The target is 8-oxo-dGTP diphosphatase from Thermodesulfobacteriota.

Target sequence: MAVKVVAGFIEKDGKVLVVKRPTDKKRGGLWEFPGGKVEAGESLQEALRRELKEELGIEVRVGEVLEKIRYIYPDEEIELYLLSVAVNRDLDLKESLEVKWVDLQELENLELCPADKVLLSKLTLVKNKK

Starting nanobody, numbered sequentially rather than by an antibody scheme: QVQLQESGGGLVQAGGSLRLSCAASGIISGVAYMAWYRQTPGKQRERIAIILPSGRTYYVDSVKGRFTISRDDAKNTMYLQMNSLIPEDTAVYYCNLRRSLGGELHDFWGRGTQVTVSS

All structures and binding effects described here come from computation, not from experiment.

## Variant 1: V31D + S54A + R56L

Swapping V31D in CDR1 together with S54A + R56L in CDR2 is expected to reduce affinity. Binder V31 only grazes target E64, whereas D31 forms a salt bridge with target R61 and rests against G63 and E64. In CDR2, the binder gives up hydrogen bonds from S54 to target E11 and from R56 to the backbone of target G14. A54 and L56 still touch E11, and L56 reaches target L104, but neither side chain can donate a hydrogen bond. Leaving that acidic spot with nonpolar neighbours may outweigh the new salt bridge, though the swaps cannot be judged separately. The starting design remains the template, the sequence on which the next variant is built.

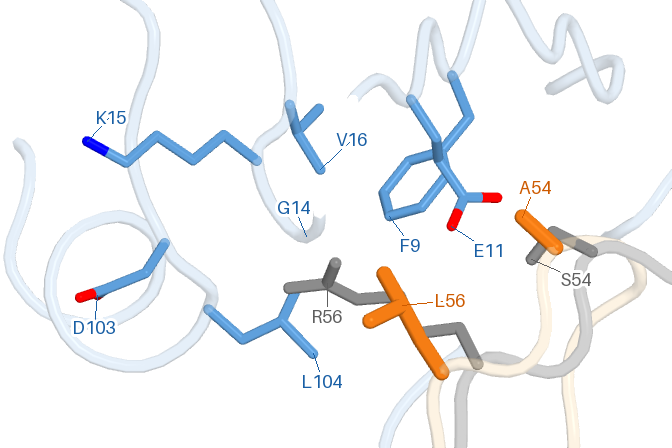
R56L and S54A near target F9, E11, G14 and L104, with old side chains in gray, new ones in orange and target residues in blue. Dashes in these pictures mark polar contacts in a single prediction; the text follows the consensus of the predictions, so the two can differ.

## Variant 2: Y58F

Y58F, in CDR2, is a predicted gain. Binder Y58 lies against target L104 and T124, both in helices. F58 keeps those contacts and adds L123 and L125. The swap removes only a hydroxyl, which has no hydrogen bond to the target, so a fully nonpolar ring probably suits this leucine-rich patch better. Farther away, binder R99 and S100 pick up polar contacts with target E64. Y58F is carried into the template.

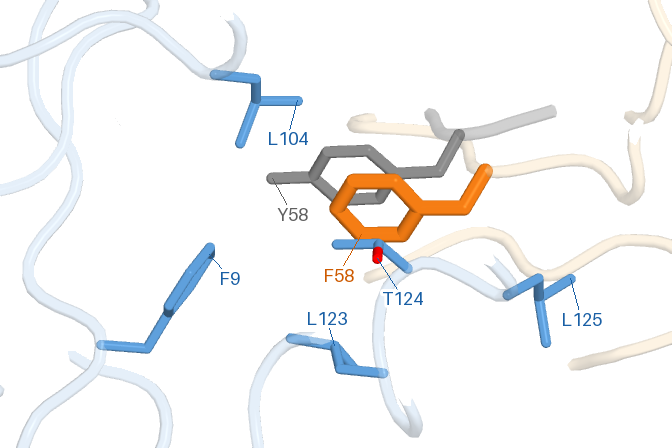
Y58F among target F9, L104, L123, T124 and L125.

## Variant 3: G30N

The CDR1 swap G30N is predicted to be neutral. Binder G30 hardly reaches target E64, a loop residue, and the amide of N30 hydrogen bonds to it. At the same time, E64 loses its salt bridge with binder R99 and its hydrogen bond to the backbone of binder S100. The glutamate seems to trade partners with no net benefit, so the template keeps G30.

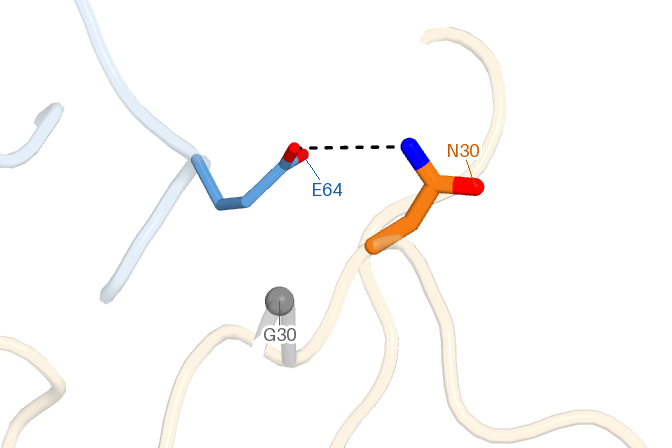
G30N beside target E64, with the old binder superimposed on the new pose.

## Variant 4: V31A + Y33Q + F58Y

V31A + Y33Q in CDR1, combined with F58Y in CDR2, ranks worse than the template. Binder A31 sits against target E64 more closely than the valine does. Binder Y33 both leans on target L66 and hydrogen bonds to E67, and Q33 replaces this with a hydrogen bond to the L66 backbone. Restoring tyrosine at binder position 58 drops the contact with target L125. That reversal is probably part of the cost, given variant 2, and the missing ring at 33 may add to it. None of these swaps is kept.

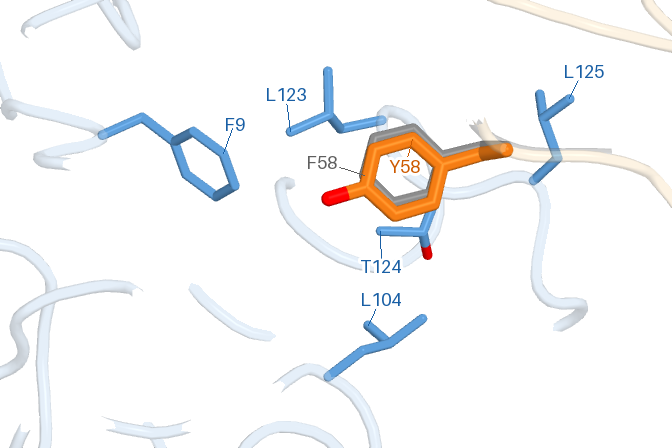
F58Y with target F9, L104, L123, T124 and L125.

## Variant 5: L52F

With L52F in CDR2, the predicted loss is large. Binder L52 touches target F9 and L66, both on strands, while F52 touches only L66. Polar links break as well: binder R47 loses its salt bridge to target E67, S54 its hydrogen bond to E11, and R56 its hydrogen bond to the G14 backbone. Both side chains are hydrophobic, so shape is the likely problem. A bulkier, rigid ring may keep the surrounding residues from seating properly. L52 stays.

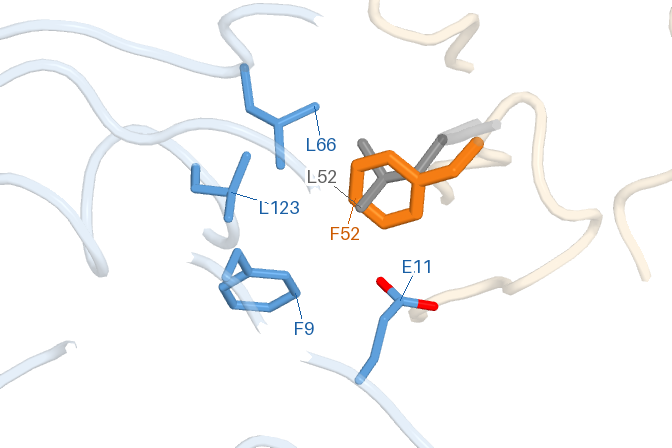
L52F near target F9, E11, L66 and L123.

## Variant 6: Y33D

Y33D in CDR1 is expected to hurt. The binder tyrosine covers target L66 and hydrogen bonds to E67. Aspartate does neither, and it puts a negative charge close to that glutamate. CDR3 also loosens, as binder R99 and S100 lose their bonds to target E64 and S100 releases the V65 backbone. Charge repulsion and lost packing are both plausible causes, and the template retains Y33.

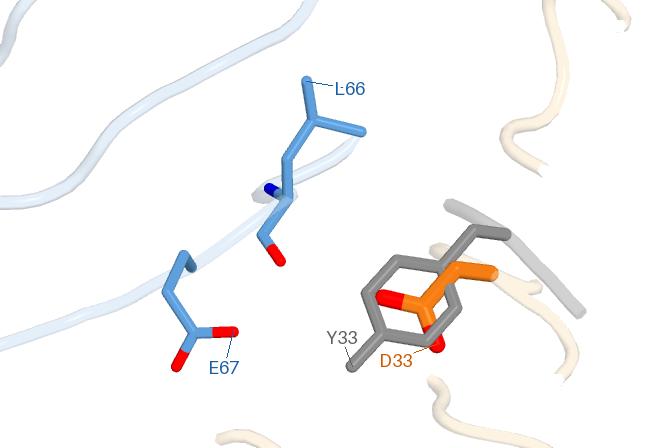
Y33D next to target L66 and E67.

## Variant 7: R98H

The CDR3 swap R98H is predicted to be deleterious. Binder R98 forms a salt bridge with target E67 and a hydrogen bond to the backbone of L66. H98 bonds to the backbone of target V65 instead, while binder S100 loses its own bond there. Histidine is shorter and mostly uncharged at neutral pH, which probably makes it a poor substitute beside E67. The template is unchanged.

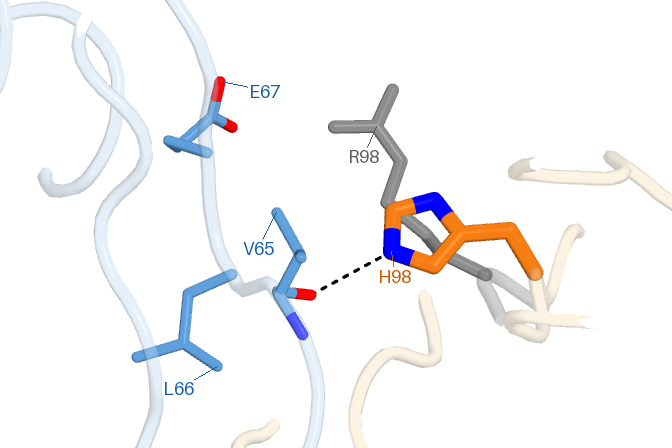
R98H alongside target V65, L66 and E67.

## Variant 8: F58R

F58R in CDR2 ranks far worse. Binder F58 nestles among target L104, L123, T124 and L125. With arginine there, the complex cannot be modelled reliably, so no new contacts can be described. A likely reason is the cost of placing a charge on a largely nonpolar patch. F58 is retained.

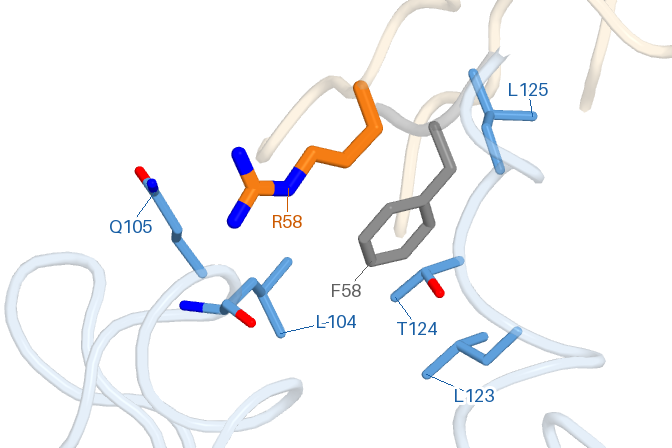
F58R with target L104, Q105, L123, T124 and L125.

## Variant 9: G30N + R56L + F58I

Combining G30N in CDR1 with R56L + F58I in CDR2 leaves predicted affinity about the same. Binder N30 again hydrogen bonds to target E64 as R99 and S100 lose their bonds to it. In the template, binder R56 touches target F9, forms a salt bridge with E11 and bonds to the G14 backbone. L56 gives up the polar links and lies against F9, E11 and L104. Binder I58 keeps target L104, L123 and T124 but misses L125.

In this combination, nonpolar contact seems able to stand in for the arginine's bonds, and position 58 does without a ring. R56L is therefore unlikely to explain variant 1 by itself, which casts suspicion on S54A or V31D. The template does not change.

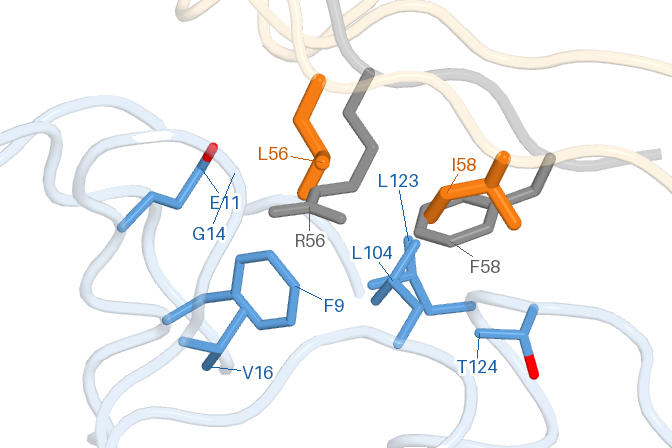
R56L and F58I near target F9, E11, G14, L104, L123 and T124.

## Variant 10: F58Y + Y59W + R98L

F58Y + Y59W in CDR2, plus R98L in CDR3, is expected to reduce affinity sharply. No dependable pose emerges, so only the template's contacts can guide the interpretation. Binder position 58 regains its less favored hydroxyl, and L98 cannot form the arginine's salt bridge to target E67. Binder Y59 only brushes target T124 and L125, leaving the role of tryptophan unclear. Variants 2 and 7 suggest costs at 58 and 98, but the share of each is unknown. All the swaps are dropped.

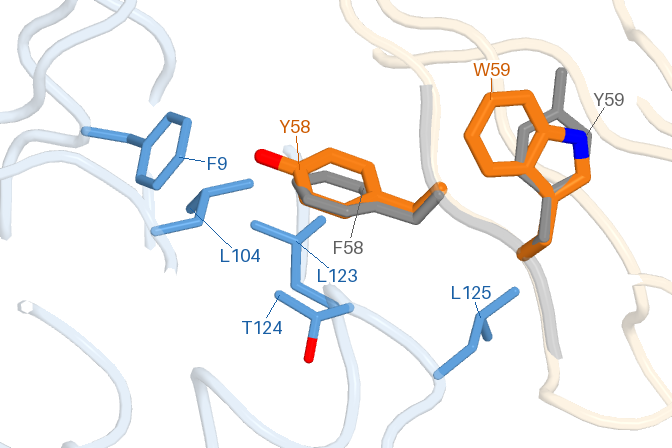
F58Y and Y59W near target L104, L123, T124 and L125, with the variant superimposed on the earlier design's pose.

## Variant 11: L105K

L105K, in CDR3, brings a large predicted loss. Binder L105 rests on target V65. The lysine gives up that contact and brings its positive charge near target K122. Binder R99 and S100 also lose their bonds to target E64, and S100 its bond to the V65 backbone. Repulsion, together with the loss of a hydrophobic contact, may unseat this part of the loop. The template keeps L105.

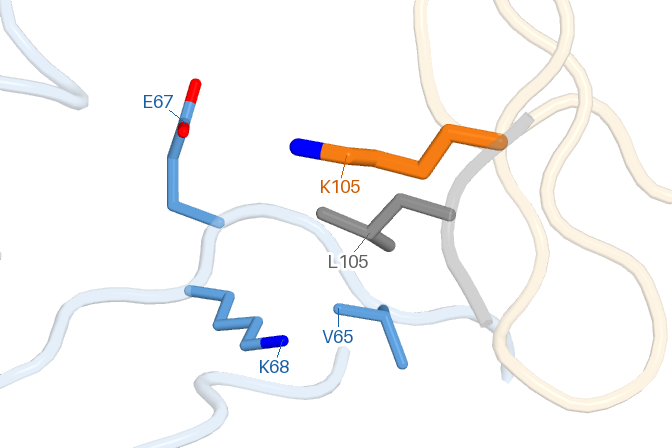
L105K near target V65, E67 and K68.

## Variant 12: G30L + R56Y + Y59L

G30L in CDR1 with R56Y + Y59L in CDR2 ranks about level with the template. Binder L30, like the glycine, scarcely meets target E64, and L59 loses the tyrosine's faint touch on target T124 and L125. Binder Y56 lacks the arginine's salt bridge to target E11, but it lies against F9, E11 and G14 and preserves the G14 backbone hydrogen bond. Framework residue R47 of the binder loses its salt bridge to target E67 and gains a bond to the L123 backbone. These exchanges appear to balance, again suggesting that position 56 can do without a charge. The swaps are not adopted.

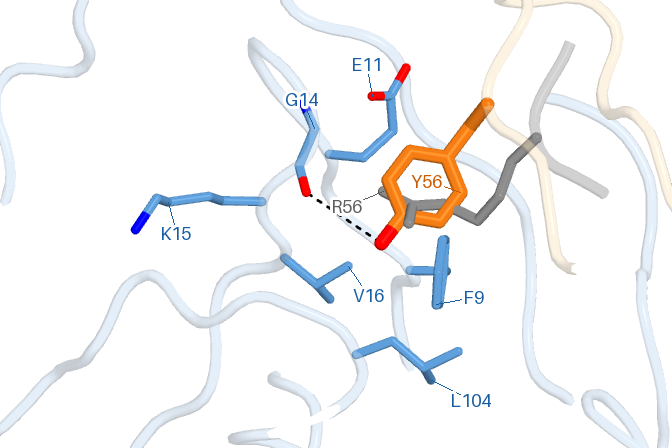
R56Y beside target F9, E11, G14 and L104.

## Variant 13: G30N + G103D + L105I

G30N in CDR1 together with G103D + L105I in CDR3 is expected to enhance affinity. Binder G103 makes only glancing contact with target L44 and Y81. D103 sits against both and forms a salt bridge with target K4, on a strand. Binder I105 keeps the leucine's contact with target V65, and N30 again bonds to target E64 as R99 and S100 lose their earlier links to it.

Since G30N alone is predicted to be neutral and L105I preserves an existing contact, the new charge pair at 103 is a plausible source of the gain. No variant isolates it, however. All three swaps enter the template.

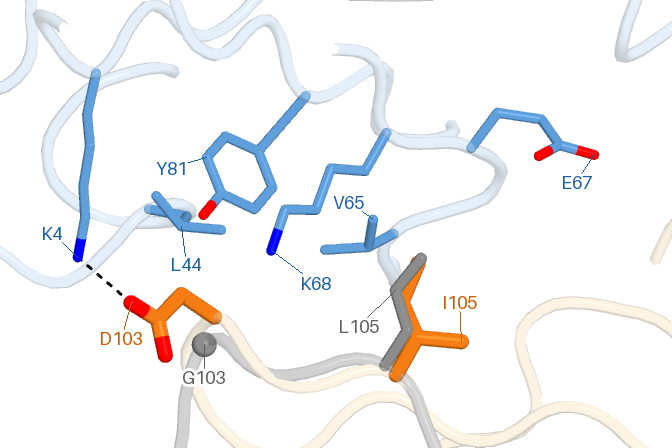
G103D and L105I with target K4, L44, V65 and Y81.

## Variant 14: L52R + Y59W + G102A

L52R + Y59W in CDR2, with G102A in CDR3, is predicted to be strongly deleterious. The modelled pose is too uncertain to assign contacts. In the template, binder L52 sits on target F9, while Y59 and G102 lie at the fringe of the interface. A long, charged arginine could be a poor fit where phenylalanine already fares badly. Yet Y59W also appears in variant 10, which likewise lacks a reliable pose, and G102A is not tested alone, so the cause stays open. The template stands.

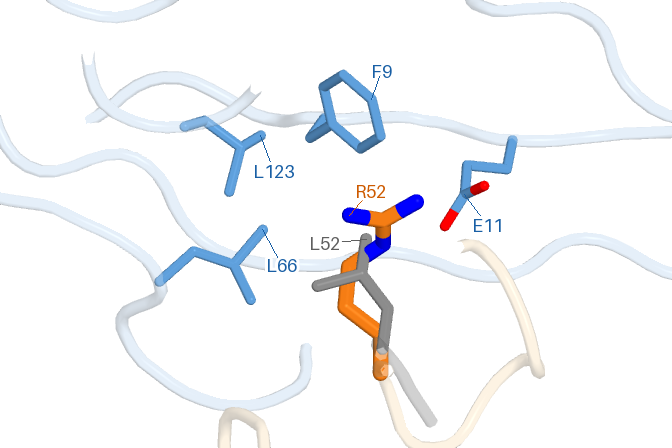
L52R near target F9, E11, L66 and L123, with the variant superimposed on the earlier design's pose.

## Variant 15: G102E

G102E in CDR3 ranks worse. Binder G102 just skims target L44 and V65, and E102 makes no consistent contact with the target. The contacts do not explain the result, although the loop may depend on glycine's flexibility. G102 stays.

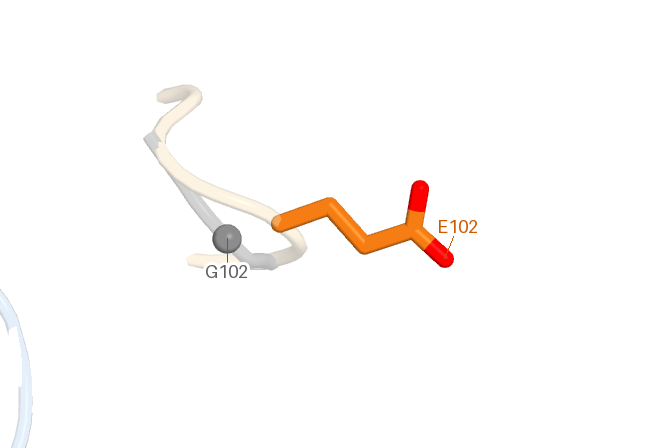
G102E, with no target residue close enough to be drawn.

## The resulting design

The best design is variant 13, which differs from the start by G30N + Y58F + G103D + L105I. It ranks far better than the starting nanobody, and its interface is predicted with confidence.

Its sequence: QVQLQESGGGLVQAGGSLRLSCAASGIISNVAYMAWYRQTPGKQRERIAIILPSGRTFYVDSVKGRFTISRDDAKNTMYLQMNSLIPEDTAVYYCNLRRSLGDEIHDFWGRGTQVTVSS

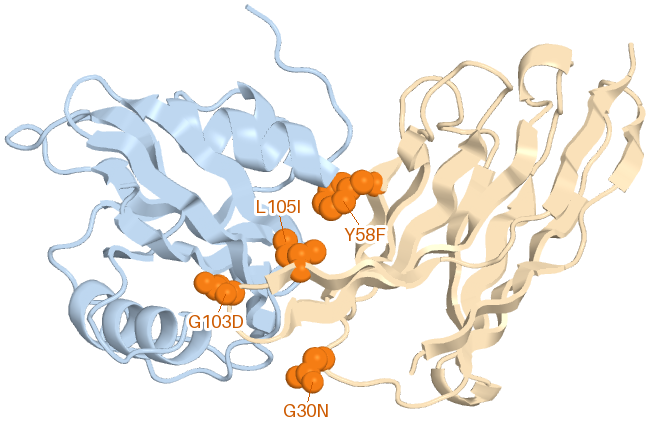
The whole final complex, with the target in pale blue, the binder in pale orange and the side chains that differ from the start as orange spheres.

## What this target wants

The predictions favor a hydrophobic side chain at binder position 58, facing target L104, L123 and T124. Phenylalanine ranks above tyrosine, and isoleucine is tolerated in combination. They also favor leucine at binder 52 against target F9, and leucine or isoleucine at 105 against target V65. Binder I50 and V60 add nonpolar contact with target L125, though neither is varied.

Around target L66 and E67, the favored partners combine packing, hydrogen bonding and positive charge: binder Y33 and R98, joined by framework R47. The hydrogen bond from binder S100 to the target V65 backbone is worth preserving, since its loss accompanies several predicted declines. The same may hold for the bond from binder S54 to target E11. Aspartate at binder 103, paired with target K4, belongs to the best combination, although its individual contribution is uncertain.

Binder positions 30 and 56 look more permissive, and an added bond to target E64 need not improve predicted affinity. The predictions argue against positive charge at binder 58 or 105, negative charge at 33, a bulky ring at 52, histidine at 98 and glutamate at 102. Tryptophan at 59 is suspect, but is seen only alongside other swaps.